Scientist: The target is a glutaredoxin domain-containing protein from Naumovozyma: MHIPENLRLVLIIIFFTVLYYHRHKKENKMVAQETIDYVQKLIKENKIIVFAKSYCPYSIATRRTLFNDCKVPQSKALVLELDLMQDGQEIQQALLAINGQKTVPHVYIAGEFIGGNHELQQIFQSGELQKKLAPILA

The starting binder is a nanobody, numbered sequentially rather than by an antibody scheme: QVQLVESGGGLVQPGGSLRLSCAASGFTFSDYAMNWYRQVPGQGLEWVTSIFPDGFTLYADSVKGRFTVSRDNPKSTVSLQMNSLKPEDTGVYYCMAISESNGGEKHWGQGTQVTVSS

The predicted pose of the binder on its target:
């Protein structure tokens, strides 16, 4: 059975309309200003804060670098495992709005956004991480 | 297409050993952290071990000293040597590939069953 040309065009239009809708729905997911304000307050109030996921290997490597390699006491850092939190998805959307990073971990030291594990490892290898941590650990 | 295919699972007695393998295709293997997870009956998904592109390894406390992860970048394979197996190691073992540079997209295998029982 041949598909008439006008039906092919409709199906093509529907296909691209569905793709466009899914793309824009994903990109336009609403982020509550209240959540953004909450996350920014957490960042200001905690000298070391890591937004992580418990399954994420890069989040695990970040925790190892901070707590094992740099000897940060657990009492001096807040680690939020977003996958174990009821509001974890909202927090991650807020972080994307705040700093532009889509993936975990998000590392903040003294209010400064370090980035993810890649950026943390770079400043660890250069010695810059240890310098940023020194005032906190003193 | 990205594929991860696990093999090497089976039935083993407590104290025994198994070697799992995960064959990868459809992506640049050397750029990815390779990971093993397990689904234990009556429990959620549990991270077991990771091996990073540079060869660095991490292990869950429950398997440290008994399990060894390794990778062969030319063959695009990751392996998990499991020694001194216990009944609590029973589960479906999944291979997972992830790269920080591609938005954190994860690729999962279909799993291989490991059963530790008398």
């Amino acid at each position: 059975m041949h598909i008439p040309e006008n039906l092919r065009l409709v199906l093509i239009i529907i296909f691209f309309t569905v793709l466009y809708y899914h793309r824009h729905k994903k990109e336009n997911k609403m982020v509550a200003q209240e959540t953004i304000d909450y996350v920014q307050k957490l960042i200001k109030e905690n000298k070391i804060i890591v937004f992580a996921k418990s399954y994420c290997p890069y989040s695990i490597a970040t925790r190892r670098t901070l707590f094992n390699d740099c000897k940060v006491p657990q009492s001096k850092a807040l680690v939020l495992e977003l996958d174990l939190m009821q509001d974890g998805q909202e927090i991650q959307q807020a972080l994307l709005a705040i700093n532009g990073q889509k993936t975990v971990p998000h590392v903040y030291i003294a209010g400064e956004f370090i980035g993810g594990n890649h950026e943390l490892q770079q400043i660890f290898q250069s010695g810059e991480l240890q310098k940023k941590l020194a005032p906190i650990l003193a | 297409q990205v594929q991860l295919v696990e093999s090497g699972g089976g039935l083993v007695q407590p104290g025994g050993s198994l070697r799992l393998s995960c064959a990868a295709s459809g992506f640049t293997f050397s750029d990815y952290a390779m990971n093993w997870y397990r689904q234990v009956p009556g429990q959620g998904l549990e991270w077991v071990t990771s091996i990073f592109p540079d060869g660095f390894t991490l292990y869950a406390d429950s398997v440290k000293g008994r399990f060894t992860v390794s990778r062969d970048n030319p063959k695009s394979t990751v392996s998990l040597q499991m020694n001194s197996l216990k009944p609590e190691d029973t589960g479906v073992y999944y291979c997972m590939a992830i790269s920080e540079s591609n938005g954190g997209e994860k690729h999962w295998g279909q799993g291989t069953q490991v059963t530790v029982s008398s």

Where do they meet?

Colleague: Around the target's Pro57 and Tyr58, in a helix. The binder's Ala33, Asn35, Phe52, Met96 and Ile98 gather around that pair, while its Glu100 reaches target Asn117 and His118. Binder Tyr37 and Leu45 meet the target's loop residue Tyr55, and binder Trp47 rests on target Ile60. Nothing here is measured; all structures and outcomes are computed predictions.

Scientist: In the binder's CDR2, Leu58 rests against target Ala61. What would you expect leucine 58 to valine to do to binding?

Colleague: Probably weaken it greatly. No reliable pose emerges, perhaps because the shorter valine cannot fill the same space.

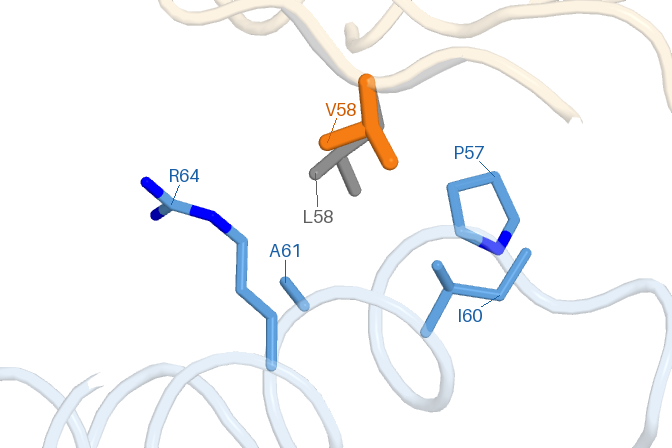
Leucine 58 to valine overlaid on the parent pose, with the old side chain gray, the new one orange, and target Pro57, Ile60, Ala61 and Arg64 blue. Here and below, any dashes link polar atoms that lie close in one sampled model; the text goes by what most predictions agree on, which may be fewer bonds.

Scientist: The binder's Phe52, also in CDR2, covers target Pro57 and Tyr58. Does phenylalanine 52 to threonine make it bind better?

Colleague: No, predicted binding is far worse, with no dependable placement. A small polar residue probably cannot replace a broad ring lying against two target rings.

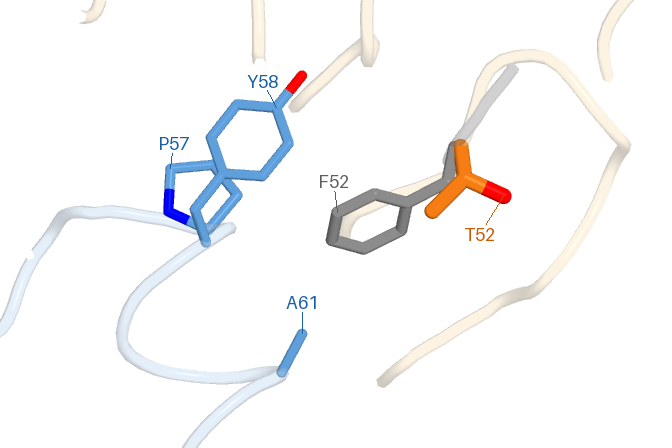
Phenylalanine 52 to threonine, overlaid on the parent pose by target Pro57, Tyr58 and Ala61.

Scientist: If the binder carried phenylalanine 52 to tyrosine against those same rings, would binding get stronger?

Colleague: No, it is expected to weaken sharply, and the pose is uncertain. Tyrosine adds only a hydroxyl, so this spot may lack room or a partner for a polar group.

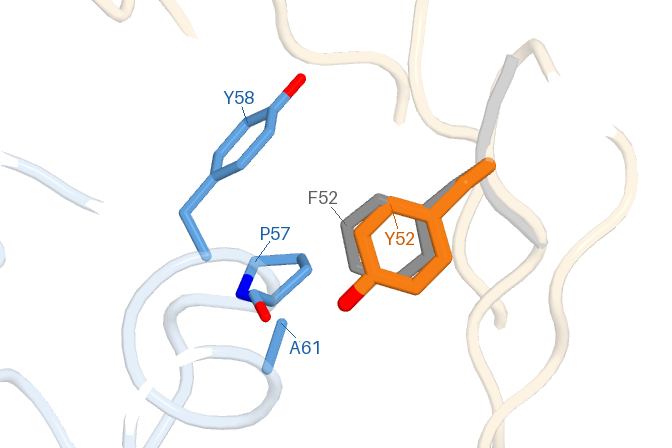
Phenylalanine 52 to tyrosine, overlaid on the parent pose by target Pro57, Tyr58 and Ala61.

Scientist: Phe56 in CDR2 has no consistent target contact. Would the phenylalanine 56 to arginine mutant bind better or worse than the parent sequence?

Colleague: Better, by prediction. Arginine hydrogen bonds to target Gln121, so its long, polar side chain seems to find a partner the ring cannot use. The parent sequence now carries Arg56.

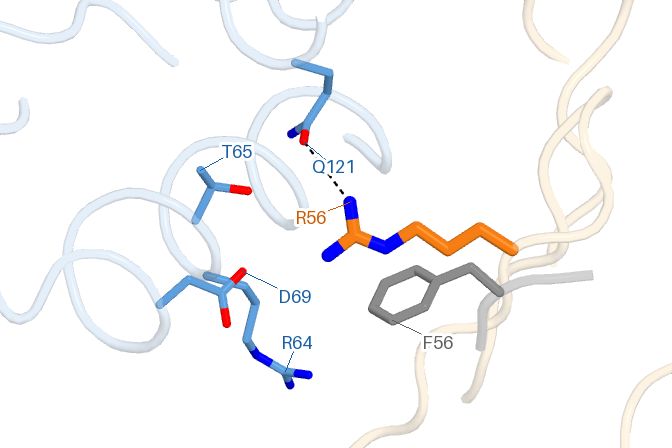
Phenylalanine 56 to arginine, with target Arg64, Thr65, Asp69 and Gln121.

Scientist: Ser50 in CDR2 just grazes target Pro57. What should serine 50 to asparagine do to binding, if anything?

Colleague: Probably weaken it severely. The binder has no convincing placement, possibly because the larger amide crowds the proline.

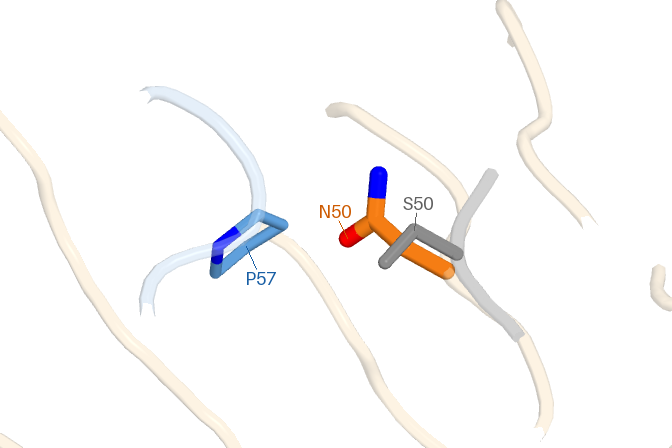
Serine 50 to asparagine, with target Pro57.

Scientist: Asn35 in CDR1 sits against target Pro57. Does asparagine 35 to proline improve binding?

Colleague: No, computed binding is worse. The new proline still touches target Pro57, and binder Glu100 and Lys106 gain hydrogen bonds to the target's His118 backbone and Tyr55, respectively. But binder Met96 loses target Pro57. Proline, lacking a backbone NH, may distort the strand.

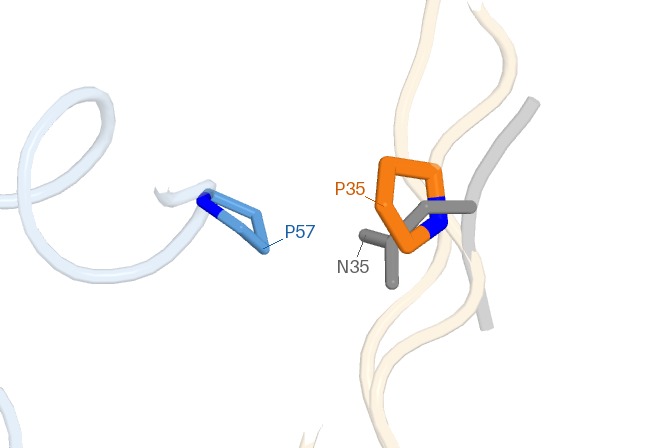
Asparagine 35 to proline, with target Pro57.

Scientist: With serine 50 to tyrosine, at that glancing contact with target Pro57, would binding get stronger?

Colleague: No, it is predicted to fall steeply, without a trustworthy pose. Both replacements are larger than serine, which suggests there is little room here.

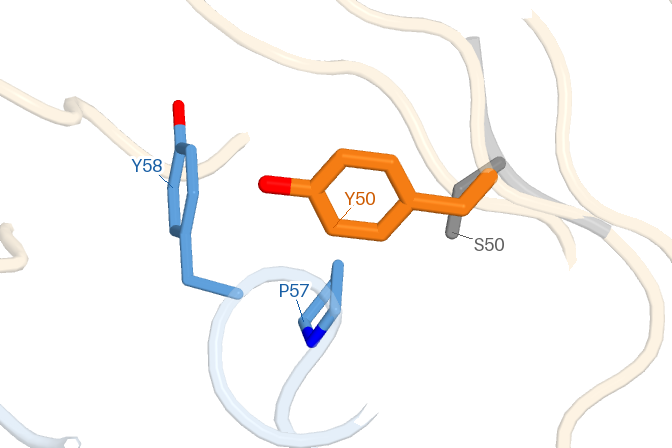
Serine 50 to tyrosine, overlaid on the parent pose by target Pro57 and Tyr58.

Scientist: Binder Leu58 still leans on target Ala61. With Arg56 present, would leucine 58 to valine bind better or worse than the parent sequence?

Colleague: Far worse, as modelled. Valine touches target Arg64 instead of Ala61. Leucine's extra reach seems to matter in both backgrounds.

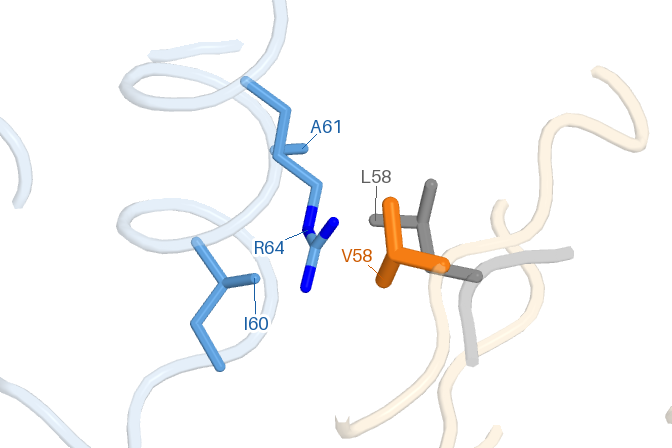
Leucine 58 to valine, with target Ile60, Ala61 and Arg64.

Scientist: Glu100 in CDR3 lies against target Tyr58 and hydrogen bonds to the backbone of target Asn117. What would you expect from glutamate 100 to isoleucine?

Colleague: Much weaker predicted binding, with no settled pose. A hydrocarbon side chain cannot make that hydrogen bond, which may be an anchor.

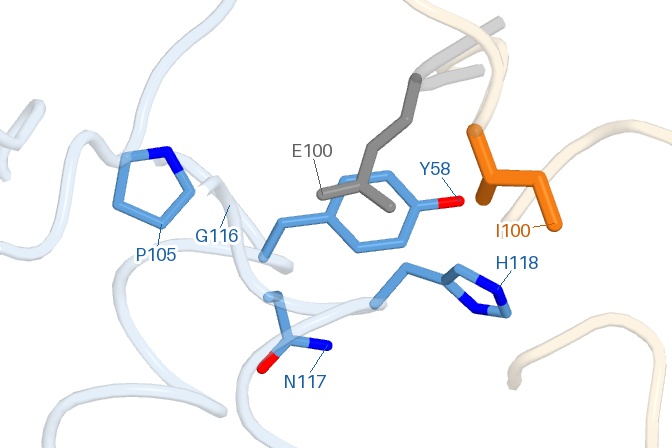
Glutamate 100 to isoleucine, overlaid on the parent pose by target Tyr58, Asn117 and His118.

Scientist: Back at binder Asn35, against target Pro57, does asparagine 35 to tyrosine help binding?

Colleague: No, predicted binding drops a long way, and the placement is unreliable. The ring is probably too bulky for the middle of the interface.

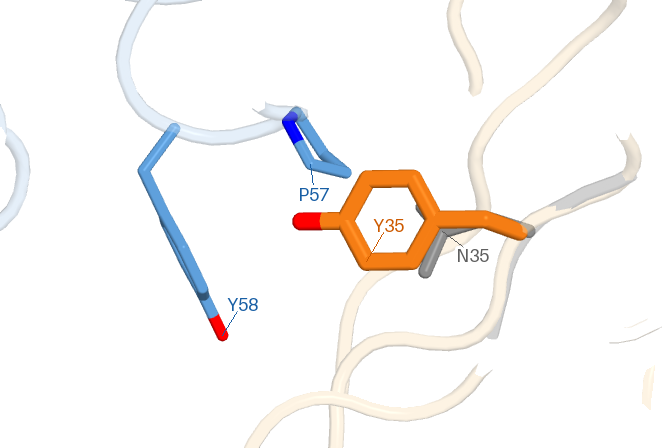
Asparagine 35 to tyrosine, overlaid on the parent pose by target Pro57 and Tyr58.

Scientist: If the binder carried glutamate 100 to lysine, where it meets target Tyr58 and Asn117, would binding strengthen?

Colleague: No, it is expected to weaken greatly, with no clear pose. Lysine is long and polar, but cannot accept a hydrogen bond from a backbone NH, which is glutamate's likely role.

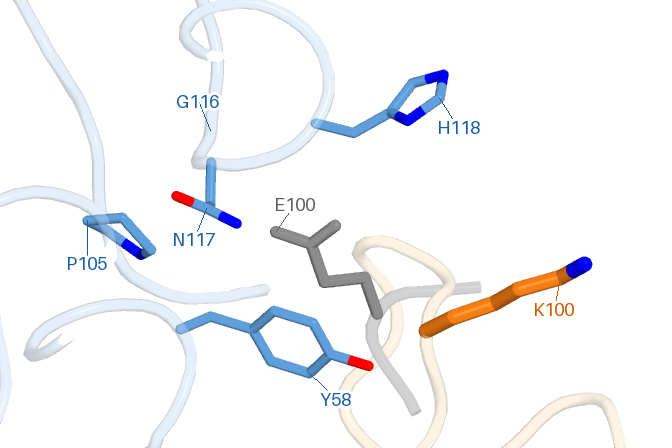
Glutamate 100 to lysine, overlaid on the parent pose by target Tyr58, Asn117 and His118.

Scientist: Ile98 in CDR3 contacts target Pro57. Would the isoleucine 98 to methionine mutant bind better or worse than the parent sequence?

Colleague: Better, in the prediction. Methionine spreads across target Cys56, Pro57 and Tyr58, and its backbone hydrogen bonds to that tyrosine. Binder Glu100 gains packing against target His118 and a hydrogen bond to its backbone, though binder Met96 leaves target Pro57. A flexible, unbranched chain may fit this surface more closely. Met98 joins Arg56 in the parent sequence.

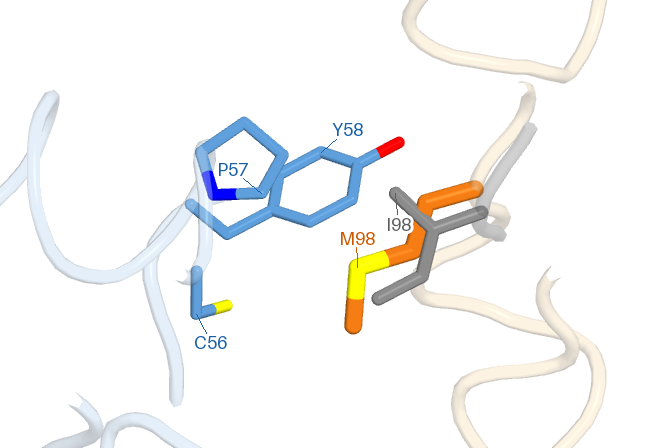
Isoleucine 98 to methionine, with target Cys56, Pro57 and Tyr58.

Scientist: With Met98 in place, binder Asn35 still touches target Pro57. What should asparagine 35 to tyrosine do now?

Colleague: Probably weaken binding drastically. Again no credible pose appears, so methionine seems to open no room for the ring.

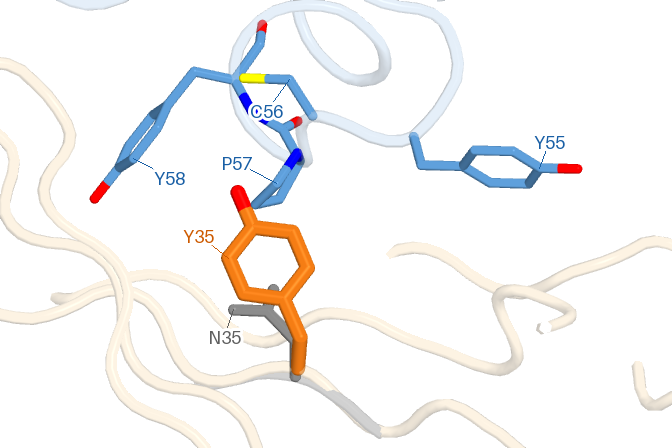
Asparagine 35 to tyrosine, overlaid on the parent pose by target Tyr55, Cys56, Pro57 and Tyr58.

Scientist: Thr57 in CDR2 makes no lasting contact with the target. Does threonine 57 to isoleucine make the binder bind better?

Colleague: Yes, predicted binding goes up. Isoleucine has no regular target partner either, so the contacts do not explain it. Ile57 stays in the parent sequence.

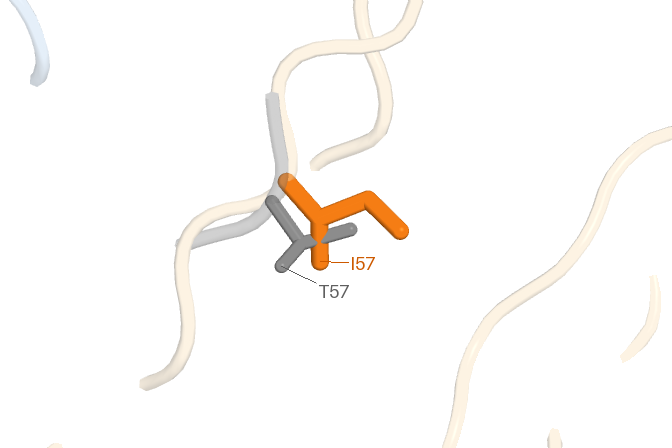
Threonine 57 to isoleucine, with no target residue close enough to draw.

Scientist: Gly103 in CDR3 brushes target Thr103. Would binding get stronger with glycine 103 to phenylalanine?

Colleague: No, it is modelled to weaken, although the ring settles against target Lys102. The loop may need glycine's backbone freedom more than that contact.

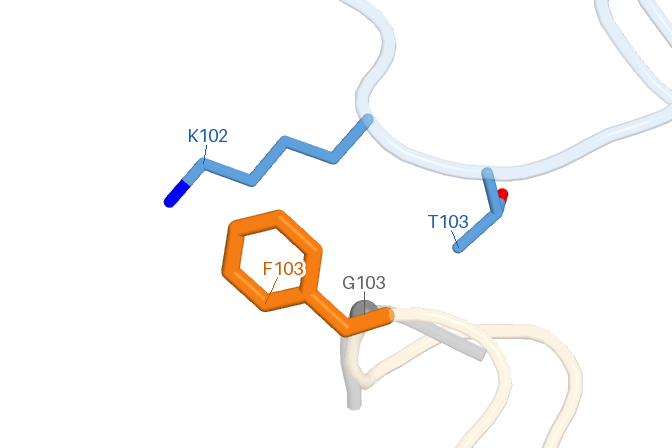
Glycine 103 to phenylalanine, with target Lys102 and Thr103.

Scientist: Pro53 in CDR2 only skims target Tyr58. Would the proline 53 to tyrosine mutant bind better or worse than the parent sequence?

Colleague: Worse, by prediction. Tyrosine hardly engages target Tyr58 and His118, and the backbone of binder Ala33 loses its hydrogen bond to target Tyr58. Proline may help hold the neighbouring loops in shape.

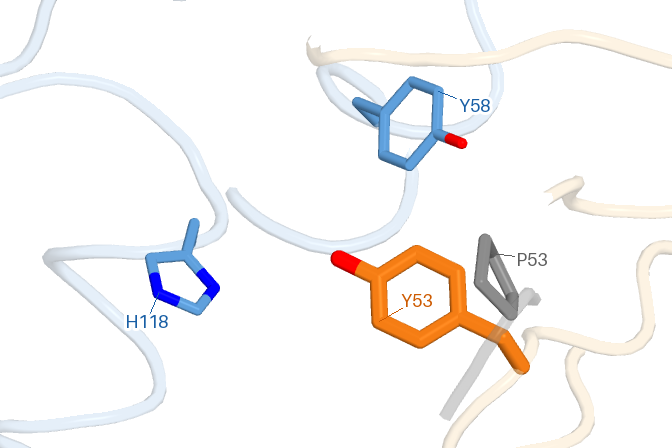
Proline 53 to tyrosine, with target Tyr58 and His118.

Scientist: Binder Glu100 now touches target Tyr58, Asn117 and His118, hydrogen bonding to the backbones of the latter two. What would you expect glutamate 100 to valine to do?

Colleague: Probably weaken binding greatly. Valine keeps only the contact with target Tyr58, and binder Ala33 loses its backbone hydrogen bond to that residue. All three replacements lack the carboxylate, which is probably what matters.

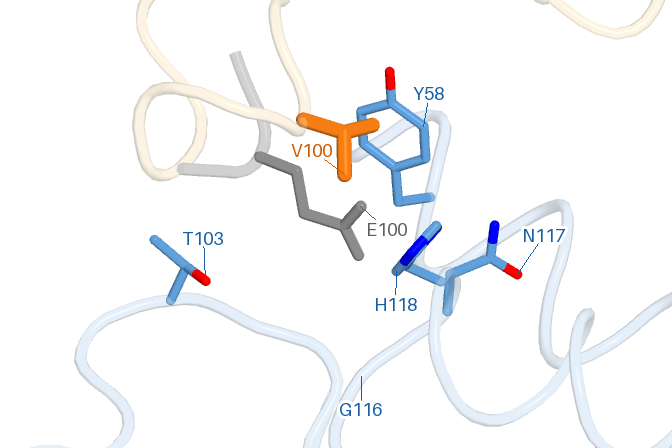
Glutamate 100 to valine, with target Tyr58, Asn117 and His118.

Scientist: Lys106 in CDR3 makes faint contact with target Tyr55. Does lysine 106 to glutamate improve binding?

Colleague: Yes, computed binding improves, and the change is kept. Glutamate lies against target Tyr55 and hydrogen bonds to it, plausibly accepting from the hydroxyl. That seems to outweigh binder Met98 losing touch with target Cys56.

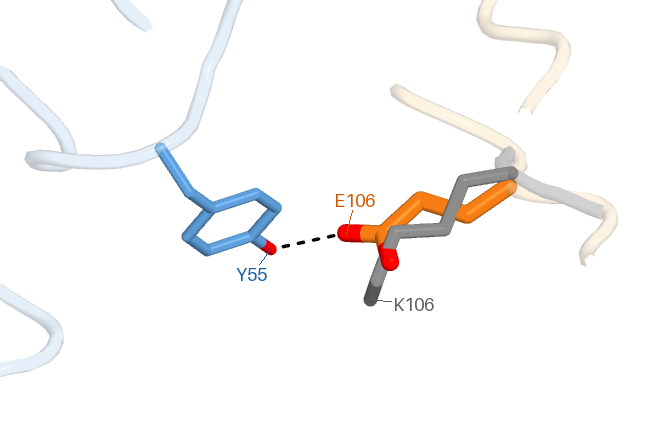
Lysine 106 to glutamate, with target Tyr55.

Scientist: Which design is best overall?

Colleague: The one carrying Arg56, Ile57, Met98 and Glu106: QVQLVESGGGLVQPGGSLRLSCAASGFTFSDYAMNWYRQVPGQGLEWVTSIFPDGRILYADSVKGRFTVSRDNPKSTVSLQMNSLKPEDTGVYYCMAMSESNGGEEHWGQGTQVTVSS

It is predicted to bind far better than the start, with a confidently modelled interface. Its Arg56 hydrogen bonds to target Thr65 and Gln121 and forms a salt bridge with target Asp69.

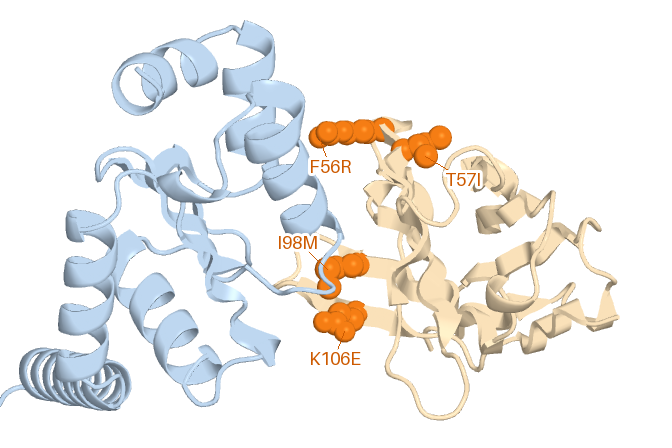
The whole final complex, with the target pale blue, the binder pale orange and the changed side chains as orange spheres.

Scientist: So what does this target want from a binder?

Colleague: The predictions favor a close fit around target Pro57 and Tyr58, supplied by the binder's compact Ala33 and Asn35, nonpolar Phe52 ring and flexible Met98. Binder Trp47 and Leu58 add hydrophobic cover around target Ile60 and Ala61.

Around that core they favor polar partners: binder Glu100 for the target backbone near Asn117, binder Tyr37 and Glu106 for target Tyr55, and a long, positive binder Arg56 for target Thr65, Asp69 and Gln121. Binder Ile57 is favored without an evident contact.

Within the binder, they argue against enlarging Ser50, putting tyrosine or proline at 35, adding a hydroxyl at 52, shortening Leu58, removing the carboxylate at 100, or replacing Pro53 or Gly103 with an aromatic residue.